# Shaping a minibinder against an acyl-CoA thioesterase

The target is an acyl-CoA thioesterase from a Pseudobdellovibrionaceae bacterium: MFHYEHRVQFYETDLMGIVHHSNYLRFFEEARVAWAHAKGLIDYQRPESAAHFAVLSTQVKHLRPALFGDLLKVQVQARREGIRVIFEYRILRDDVVLAVGESRHAPLGKDLKPIRLPEAMKTALEKESWTETWLSNS

The starting binder has 83 residues: MKYSKEDQDAVDDAIDAFSDFFHDLIKKYAPKNDEKQFREEVREYLKKEGVSDGVIDAVVDVLTDLYHVMKNGSYPFFFRSSR

Predicted structure:
Amino acid sequence: MFHYEHRVQFYETDLMGIVHHSNYLRFFEEARVAWAHAKGLIDYQRPESAAHFAVLSTQVKHLRPALFGDLLKVQVQARREGIRVIFEYRILRDDVVLAVGESRHAPLGKDLKPIRLPEAMKTALEKESWTETWLSNS
Amino acid sequence: MKYSKEDQDAVDDAIDAFSDFFHDLIKKYAPKNDEKQFREEVREYLKKEGVSDGVIDAVVDVLTDLYHVMKNGSYPFFFRSSR
Repeated sequence: MFHYEHRVQFYETDLMGIVHHSNYLRFFEEARVAWAHAKGLIDYQRPESAAHFAVLSTQVKHLRPALFGDLLKVQVQARREGIRVIFEYRILRDDVVLAVGESRHAPLGKDLKPIRLPEAMKTALEKESWTETWLSNS
Repeated sequence: MKYSKEDQDAVDDAIDAFSDFFHDLIKKYAPKNDEKQFREEVREYLKKEGVSDGVIDAVVDVLTDLYHVMKNGSYPFFFRSSR
């Protein structure tokens, strides 16, 4: 299973050291970008060649707070839904689930034209294993 | 929600085959804030093209998402972060 590691920084927290809820969306973004890079979907030397995906919606379910200095493991799974790409995220501290989330995306071409799902993305999604939905189970 | 691989490919093919038409419809109706008419015209067009009702529903659904993205200006993805 793919995961991304993030060390919680001071500027991500309030005075009590508790991560502000908005930063969970940033953790999700970092994780999906890392996922896409690991799959060869993003080339940092040629970023203009990548297909653009609009964010259609995001959702976070907060279970336990993340704290300053935590080493978070952000697990990512992905699936295809027509031309949509659906990501789920599970954020852990050690073996404890802190948050679960989802983001939904669709590709856009030039001038924001709706386009088919890029072949490289279809190939990457075919290799994904999504045995259980995390958001409904937490 | 998961679709069969066949249905997923059919949605993908319909978007590709009629991409310019859908783009024109979004540009026509998003400024007018007329989601209902946008959805109806997409549906009627696909019916004329012989697309099955299940695939039509799926195409209308995702195009409605994209209609709202273009209407509201909410679209950066992947590398765009407010970091």

The site combines positively charged target residues (R80, R84, K113, R116, K122) with a nonpolar patch (I83, L108, L112, P114, I115). The binder meets it with its first and third helices, while its tail reaches toward target F53. All structures here are modelled, so every effect on binding is a prediction rather than a measurement.

Each design modifies the template, the best design so far. Changes always refer to binder residues.

## V62S + F79D

What happens when V62S + F79D makes two nonpolar residues polar? Predicted affinity decreases sharply. In the third helix, V62 rests against target I83 and R84; serine keeps I83 and hydrogen-bonds to its backbone but loses the packing against R84. In the tail, F79 only grazes target V33, and aspartate finds no lasting partner. Either change could be responsible.

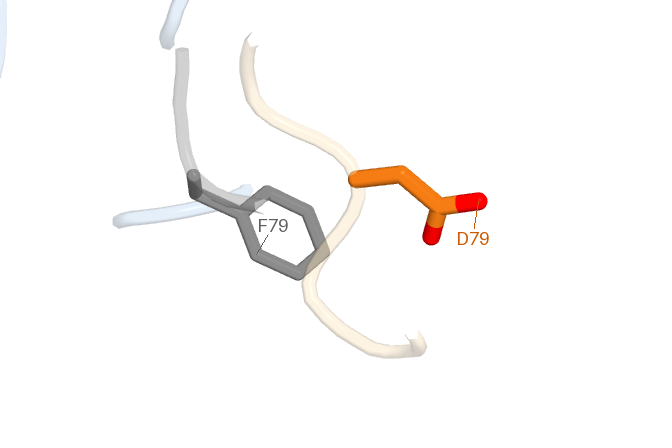
F79D, with the old binder laid onto the new pose and no target residue near enough to draw; close-ups show old side chains in gray, new ones in orange and target residues in blue. These views use one predicted model apiece and draw its polar contacts as dashes; the description keeps to bonds found in a majority of the models.

## Y3F

Does Y3F, removing a hydroxyl from the opening loop, matter? It is expected to hurt. The ring keeps target E81 and adds G82, but binder Q8 and D12 lose hydrogen bonds to the target backbone, which may outweigh the contacts gained.

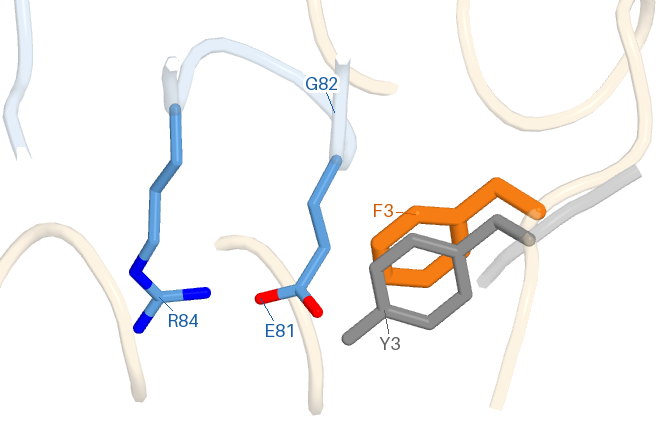
Y3F beside target E81, G82 and R84.

## Y3F + V62A

And Y3F + V62A together? This design comes out far behind in the prediction. F3 again touches target E81 and G82, while alanine keeps I83 but loses the packing against R84. Since Y3F alone costs less, shrinking V62 probably adds to the loss.

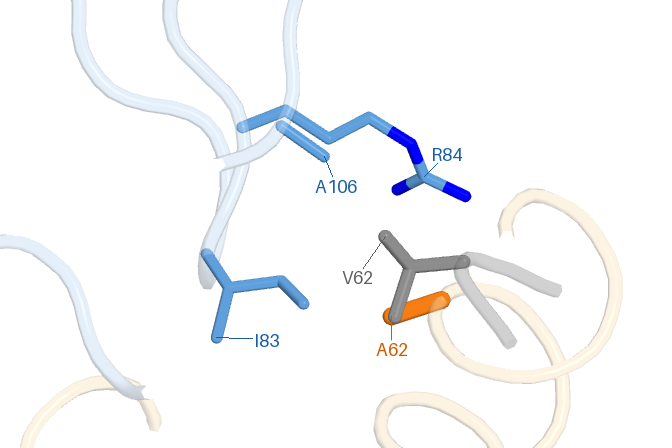
V62A with target I83, R84 and A106.

## F78L

Does the tail need the ring that F78L removes? Predicted affinity holds steady. Phenylalanine lies against target F53 and F87, whereas leucine settles on R32, so those aromatic contacts seem dispensable.

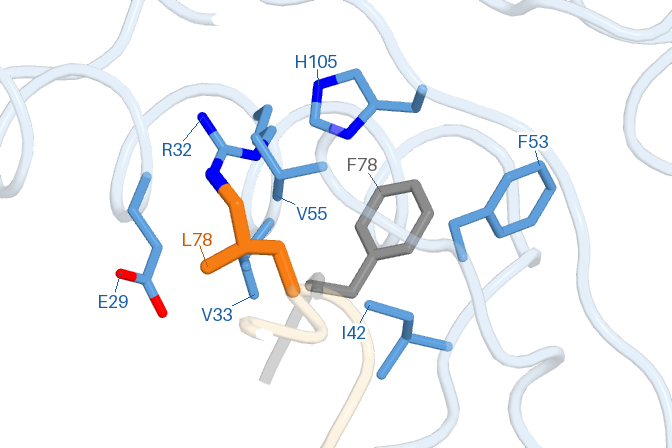
F78L among target residues including R32 and F53.

## D61S + Y75K

How does D61S + Y75K fare? The modelled interface improves. In the third helix, D61's salt bridge to target R84 gives way to hydrogen bonds with that arginine, involving both serine's hydroxyl and its backbone. In the tail, Y75's contact with target L112 disappears, and lysine makes no stable replacement. The small serine may fit better, though neither change is tested alone. Both enter the template.

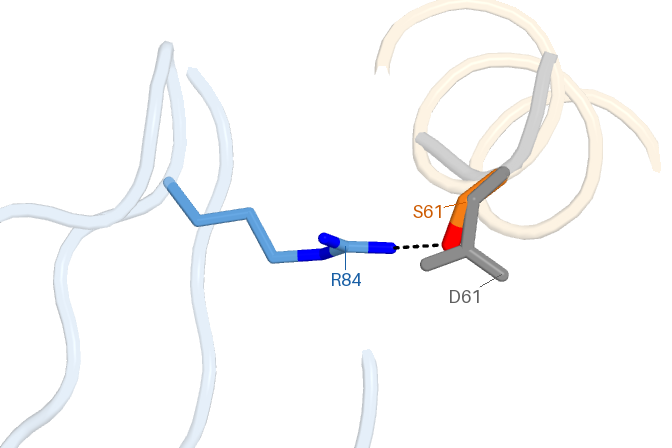
D61S next to target R84.

## L66Q + F77M

What does L66Q + F77M do? The modelled interface deteriorates badly. L66, in the third helix, sits against target A106, L108 and P114; glutamine keeps only P114 of these and hydrogen-bonds to the P107 backbone. In the tail, methionine turns F77's faint contact with target F53 into a backbone hydrogen bond. A polar amide in the nonpolar patch is a plausible, unisolated cause.

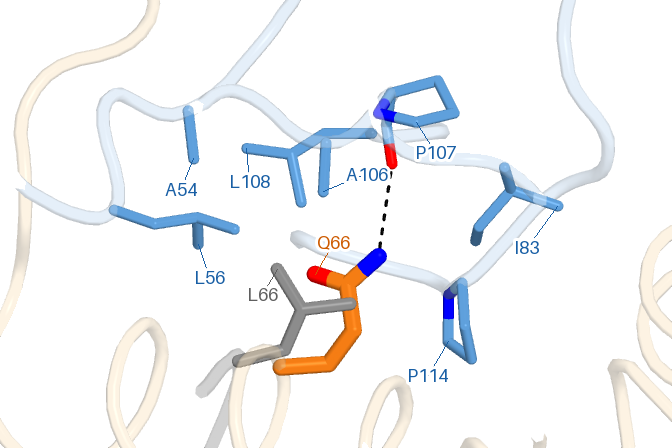
L66Q with target residues including A106, P107, L108 and P114.

## S61T + F79V

Do the branched side chains of S61T + F79V fit? They are expected to hurt considerably. Threonine loses serine's hydrogen bonds to target R84. F79, which lies against target I42 and A50 in this template, becomes a valine that merely brushes V33, I42 and F53. Both losses could contribute.

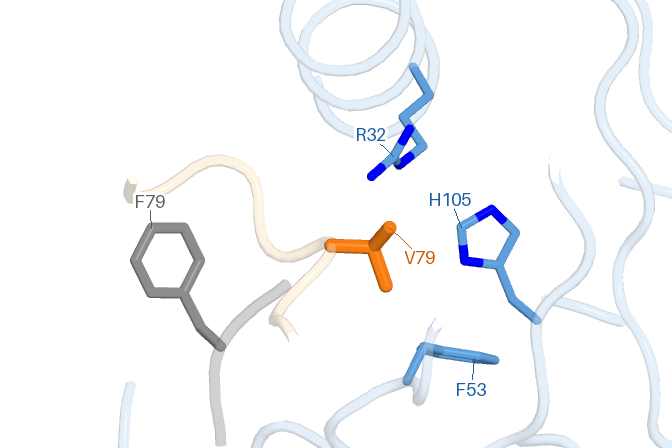
F79V near target R32, F53 and H105, with the old binder laid onto the new pose.

## F78Y

What about adding a hydroxyl with F78Y? The prediction is essentially unchanged. The ring leaves target R32, F53 and F87 for A50, suggesting that this tail position can trade partners cheaply.

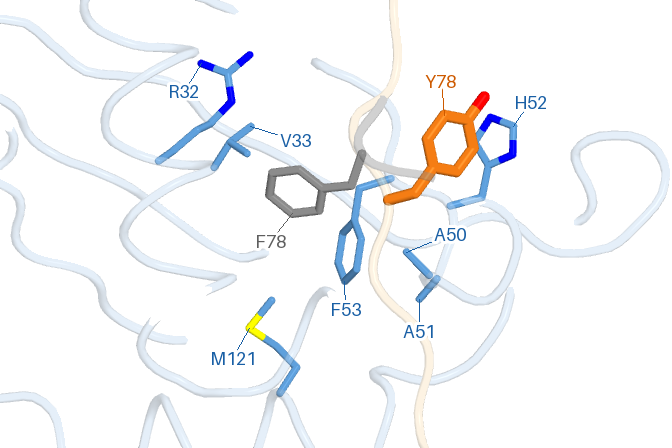
F78Y among target residues including R32, A50 and F53.

## S82N

Does S82N matter, near the binder's end? Predicted affinity stays level. Serine scarcely reaches target E48 and asparagine has no consistent contact, so little is at stake.

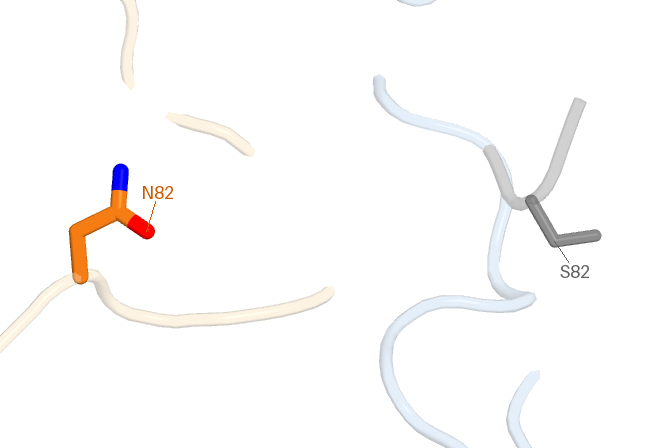
S82N, with the old binder laid onto the new pose and no target residue near enough to draw.

## F79L

Can leucine stand in for the ring in F79L? The design ties with the template in the prediction. Contacts with target I42 and A50 are exchanged for packing on F53 and a backbone hydrogen bond to R32, apparently an even trade.

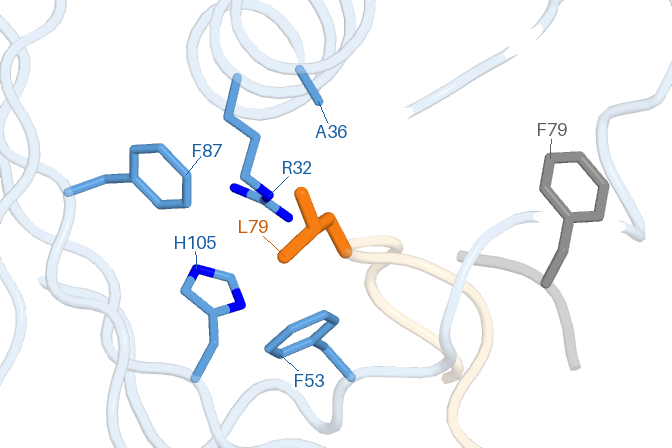
F79L near target residues including R32 and F53, with the old binder laid onto the new pose.

## Q8D

How does Q8D, a shorter, acidic residue in the first helix, perform? Predicted affinity increases. Aspartate preserves glutamine's contacts with target R80 and its hydrogen bond to the G82 backbone, and now also packs against G82. Its short reach probably suits this tight turn, and the nearby arginine may welcome its charge. Q8D joins the template.

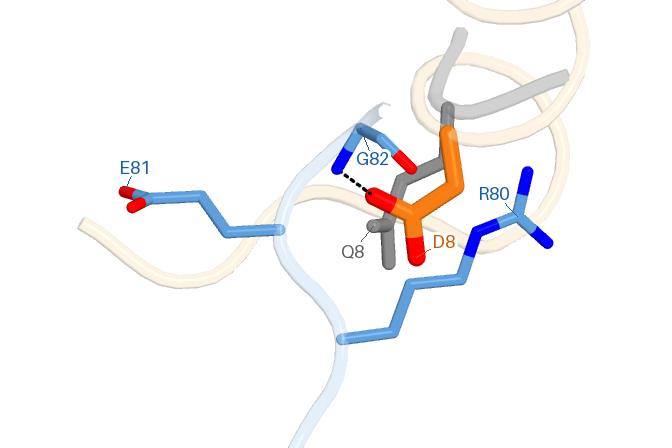
Q8D beside target R80, E81 and G82.

## I15V + S61T

What follows from I15V + S61T? The design comes out behind in the prediction. In the first helix, valine retains isoleucine's partners, target I83, P114 and I115. Threonine again loses the hydrogen bonds to target R84, making it the likelier cause, although the smaller valine may contribute.

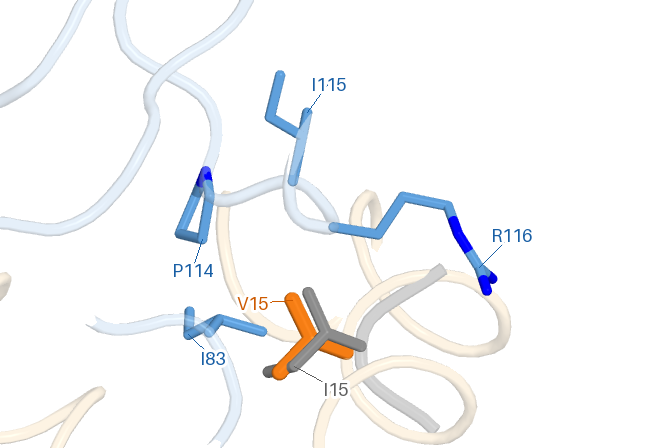
I15V with target I83, P114, I115 and R116.

## D20I + M70I

Do the isoleucines of D20I + M70I suit the site? Predicted affinity falls steeply. The first helix loses D20's salt bridge to target K113, while position 70 in the third helix still touches L112. Binder S19, H23 and I26 also alter or lose their contacts with target P114. The missing charge may matter, but the changes cannot be separated.

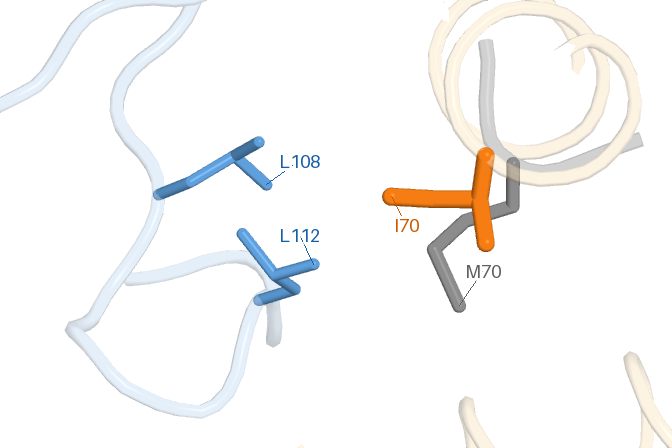
M70I with target L108 and L112.

## D13V

What does removing an acid with D13V cost? Almost nothing, in the prediction. Its salt bridge to target R116 goes, but binder D12 and D16 also pair with that arginine and presumably suffice.

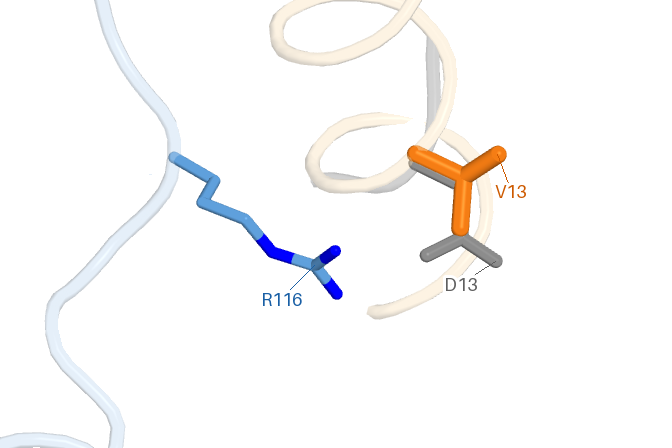
D13V beside target R116.

## D8E + K27P

How does the first helix take D8E + K27P? The modelled interface deteriorates markedly. Glutamate gains a salt bridge to target R80 but gives up aspartate's hydrogen bonds and its fit against G82. Proline removes K27's salt bridge to target D111 and may distort the helix. Either could explain the drop.

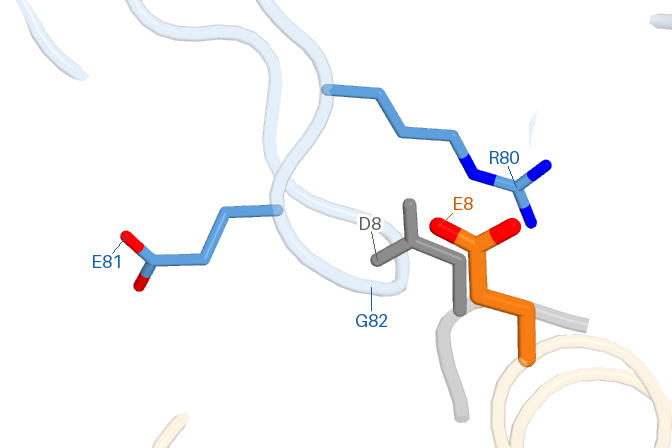
D8E with target R80, E81 and G82.

## D9E

Does the extra reach of D9E count? Predicted affinity barely moves. Glutamate keeps the salt bridge to target R80 and adds K122, while the binder's own R80 loses its bridge to target E29. These effects may cancel.

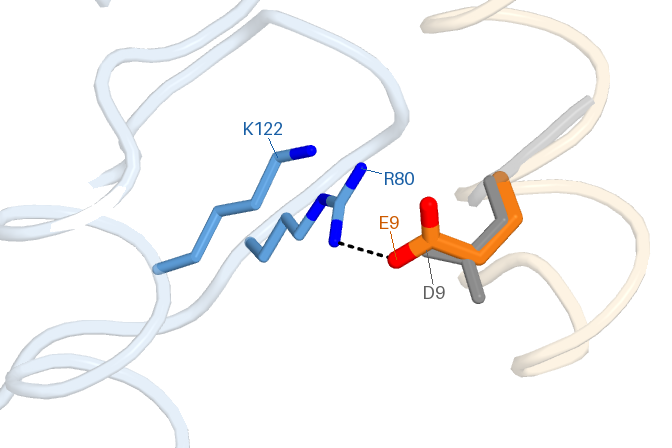
D9E with target R80 and K122.

## L66Y

Is there room for L66Y? It is expected to be neutral. Tyrosine keeps target A106, L108 and P114, adds I83, P107 and K113, and hydrogen-bonds to the P107 backbone. Binder S19, V69 and R80 lose packing elsewhere, perhaps offsetting this. Unlike glutamine, the ring preserves leucine's nonpolar contacts.

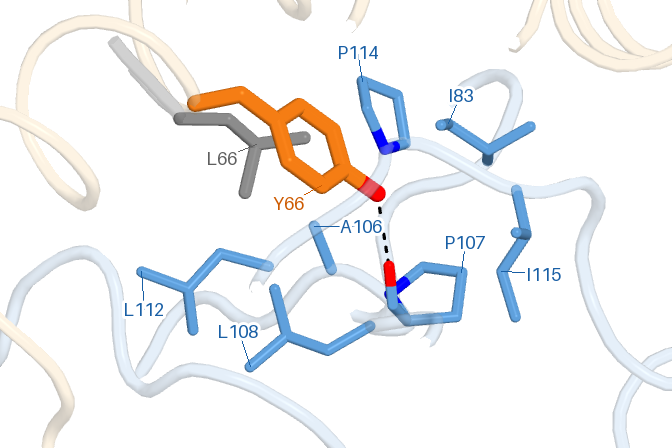
L66Y among target residues including A106, P107, L108 and P114.

## S19W

What does the bulk of S19W bring to the first helix? A large decrease in predicted affinity. Tryptophan touches target K113 and P114 but loses serine's hydrogen bond to the P114 backbone. Binder V11 and D12 lose their packing against target G82 and I83, suggesting that the ring displaces the helix.

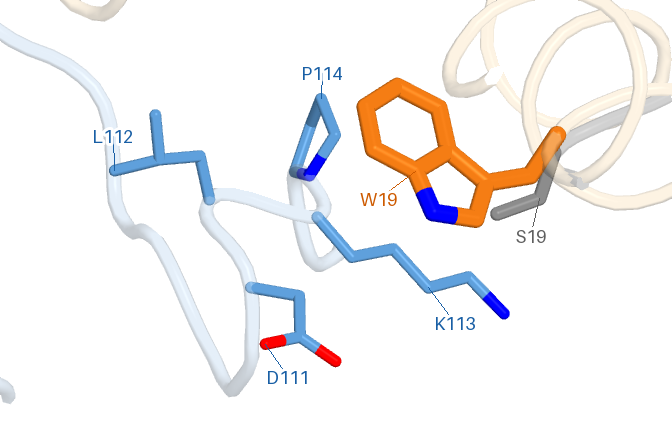
S19W near target D111, L112, K113 and P114, with the old binder laid onto the new pose.

## V62W

And if V62W enlarges the valine? It is expected to hurt greatly. Tryptophan keeps target I83 and reaches P114 and I115 but leaves R84. Binder D8 comes away from target G82, and D9 loses its bridge to target R80. The ring probably overfills a space that suits valine.

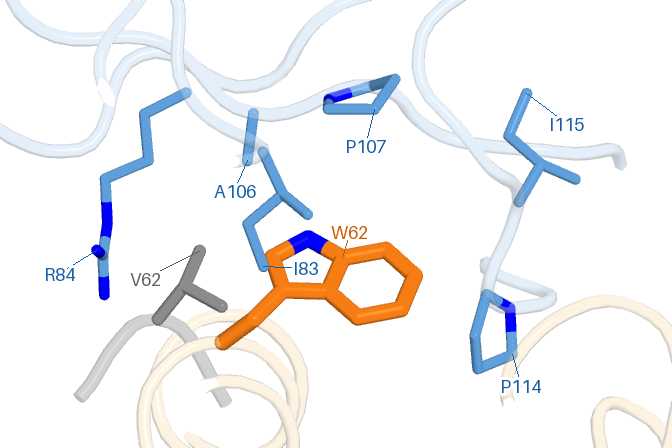
V62W with target residues including I83, R84, P114 and I115.

## What this target wants

The best design carries Q8D + D61S + Y75K and comes out ahead of the start, with a confidently predicted interface: MKYSKEDDDAVDDAIDAFSDFFHDLIKKYAPKNDEKQFREEVREYLKKEGVSDGVIDAVVSVLTDLYHVMKNGSKPFFFRSSR

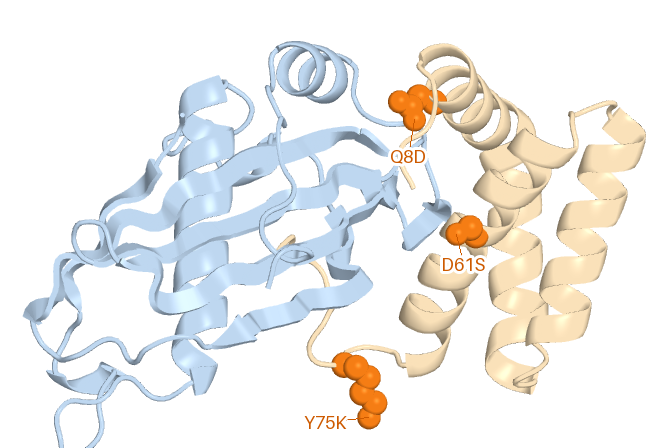
The final complex, with the target pale blue, the binder pale orange and side chains that differ from the start as orange spheres.

The predictions favor an acidic first helix facing the target's positive charges: aspartate at binder position 8 against target R80 and G82, supported by D9, D12, D16 and D20 pairing with R80, K122, R116 and K113. Binder D13 appears dispensable, and position 9 accepts either acid.

Against the target's nonpolar patch, they favor binder I15, valine at 62, and leucine or tyrosine at 66. Small hydrogen-bonding residues appear to suit the edges, with binder S19 at the target P114 backbone and S61 at target R84.

Tryptophan at 19 or 62 and phenylalanine at 3 are predicted to hurt on their own. Threonine at 61, smaller residues at 62, glutamine at 66, isoleucine at 20 and proline at 27 also warrant caution, though they appear only in paired changes. The tail tolerates conservative swaps at 78, 79 and 82 without predicted gain. Throughout, keeping both helices seated seems to matter more than adding contacts.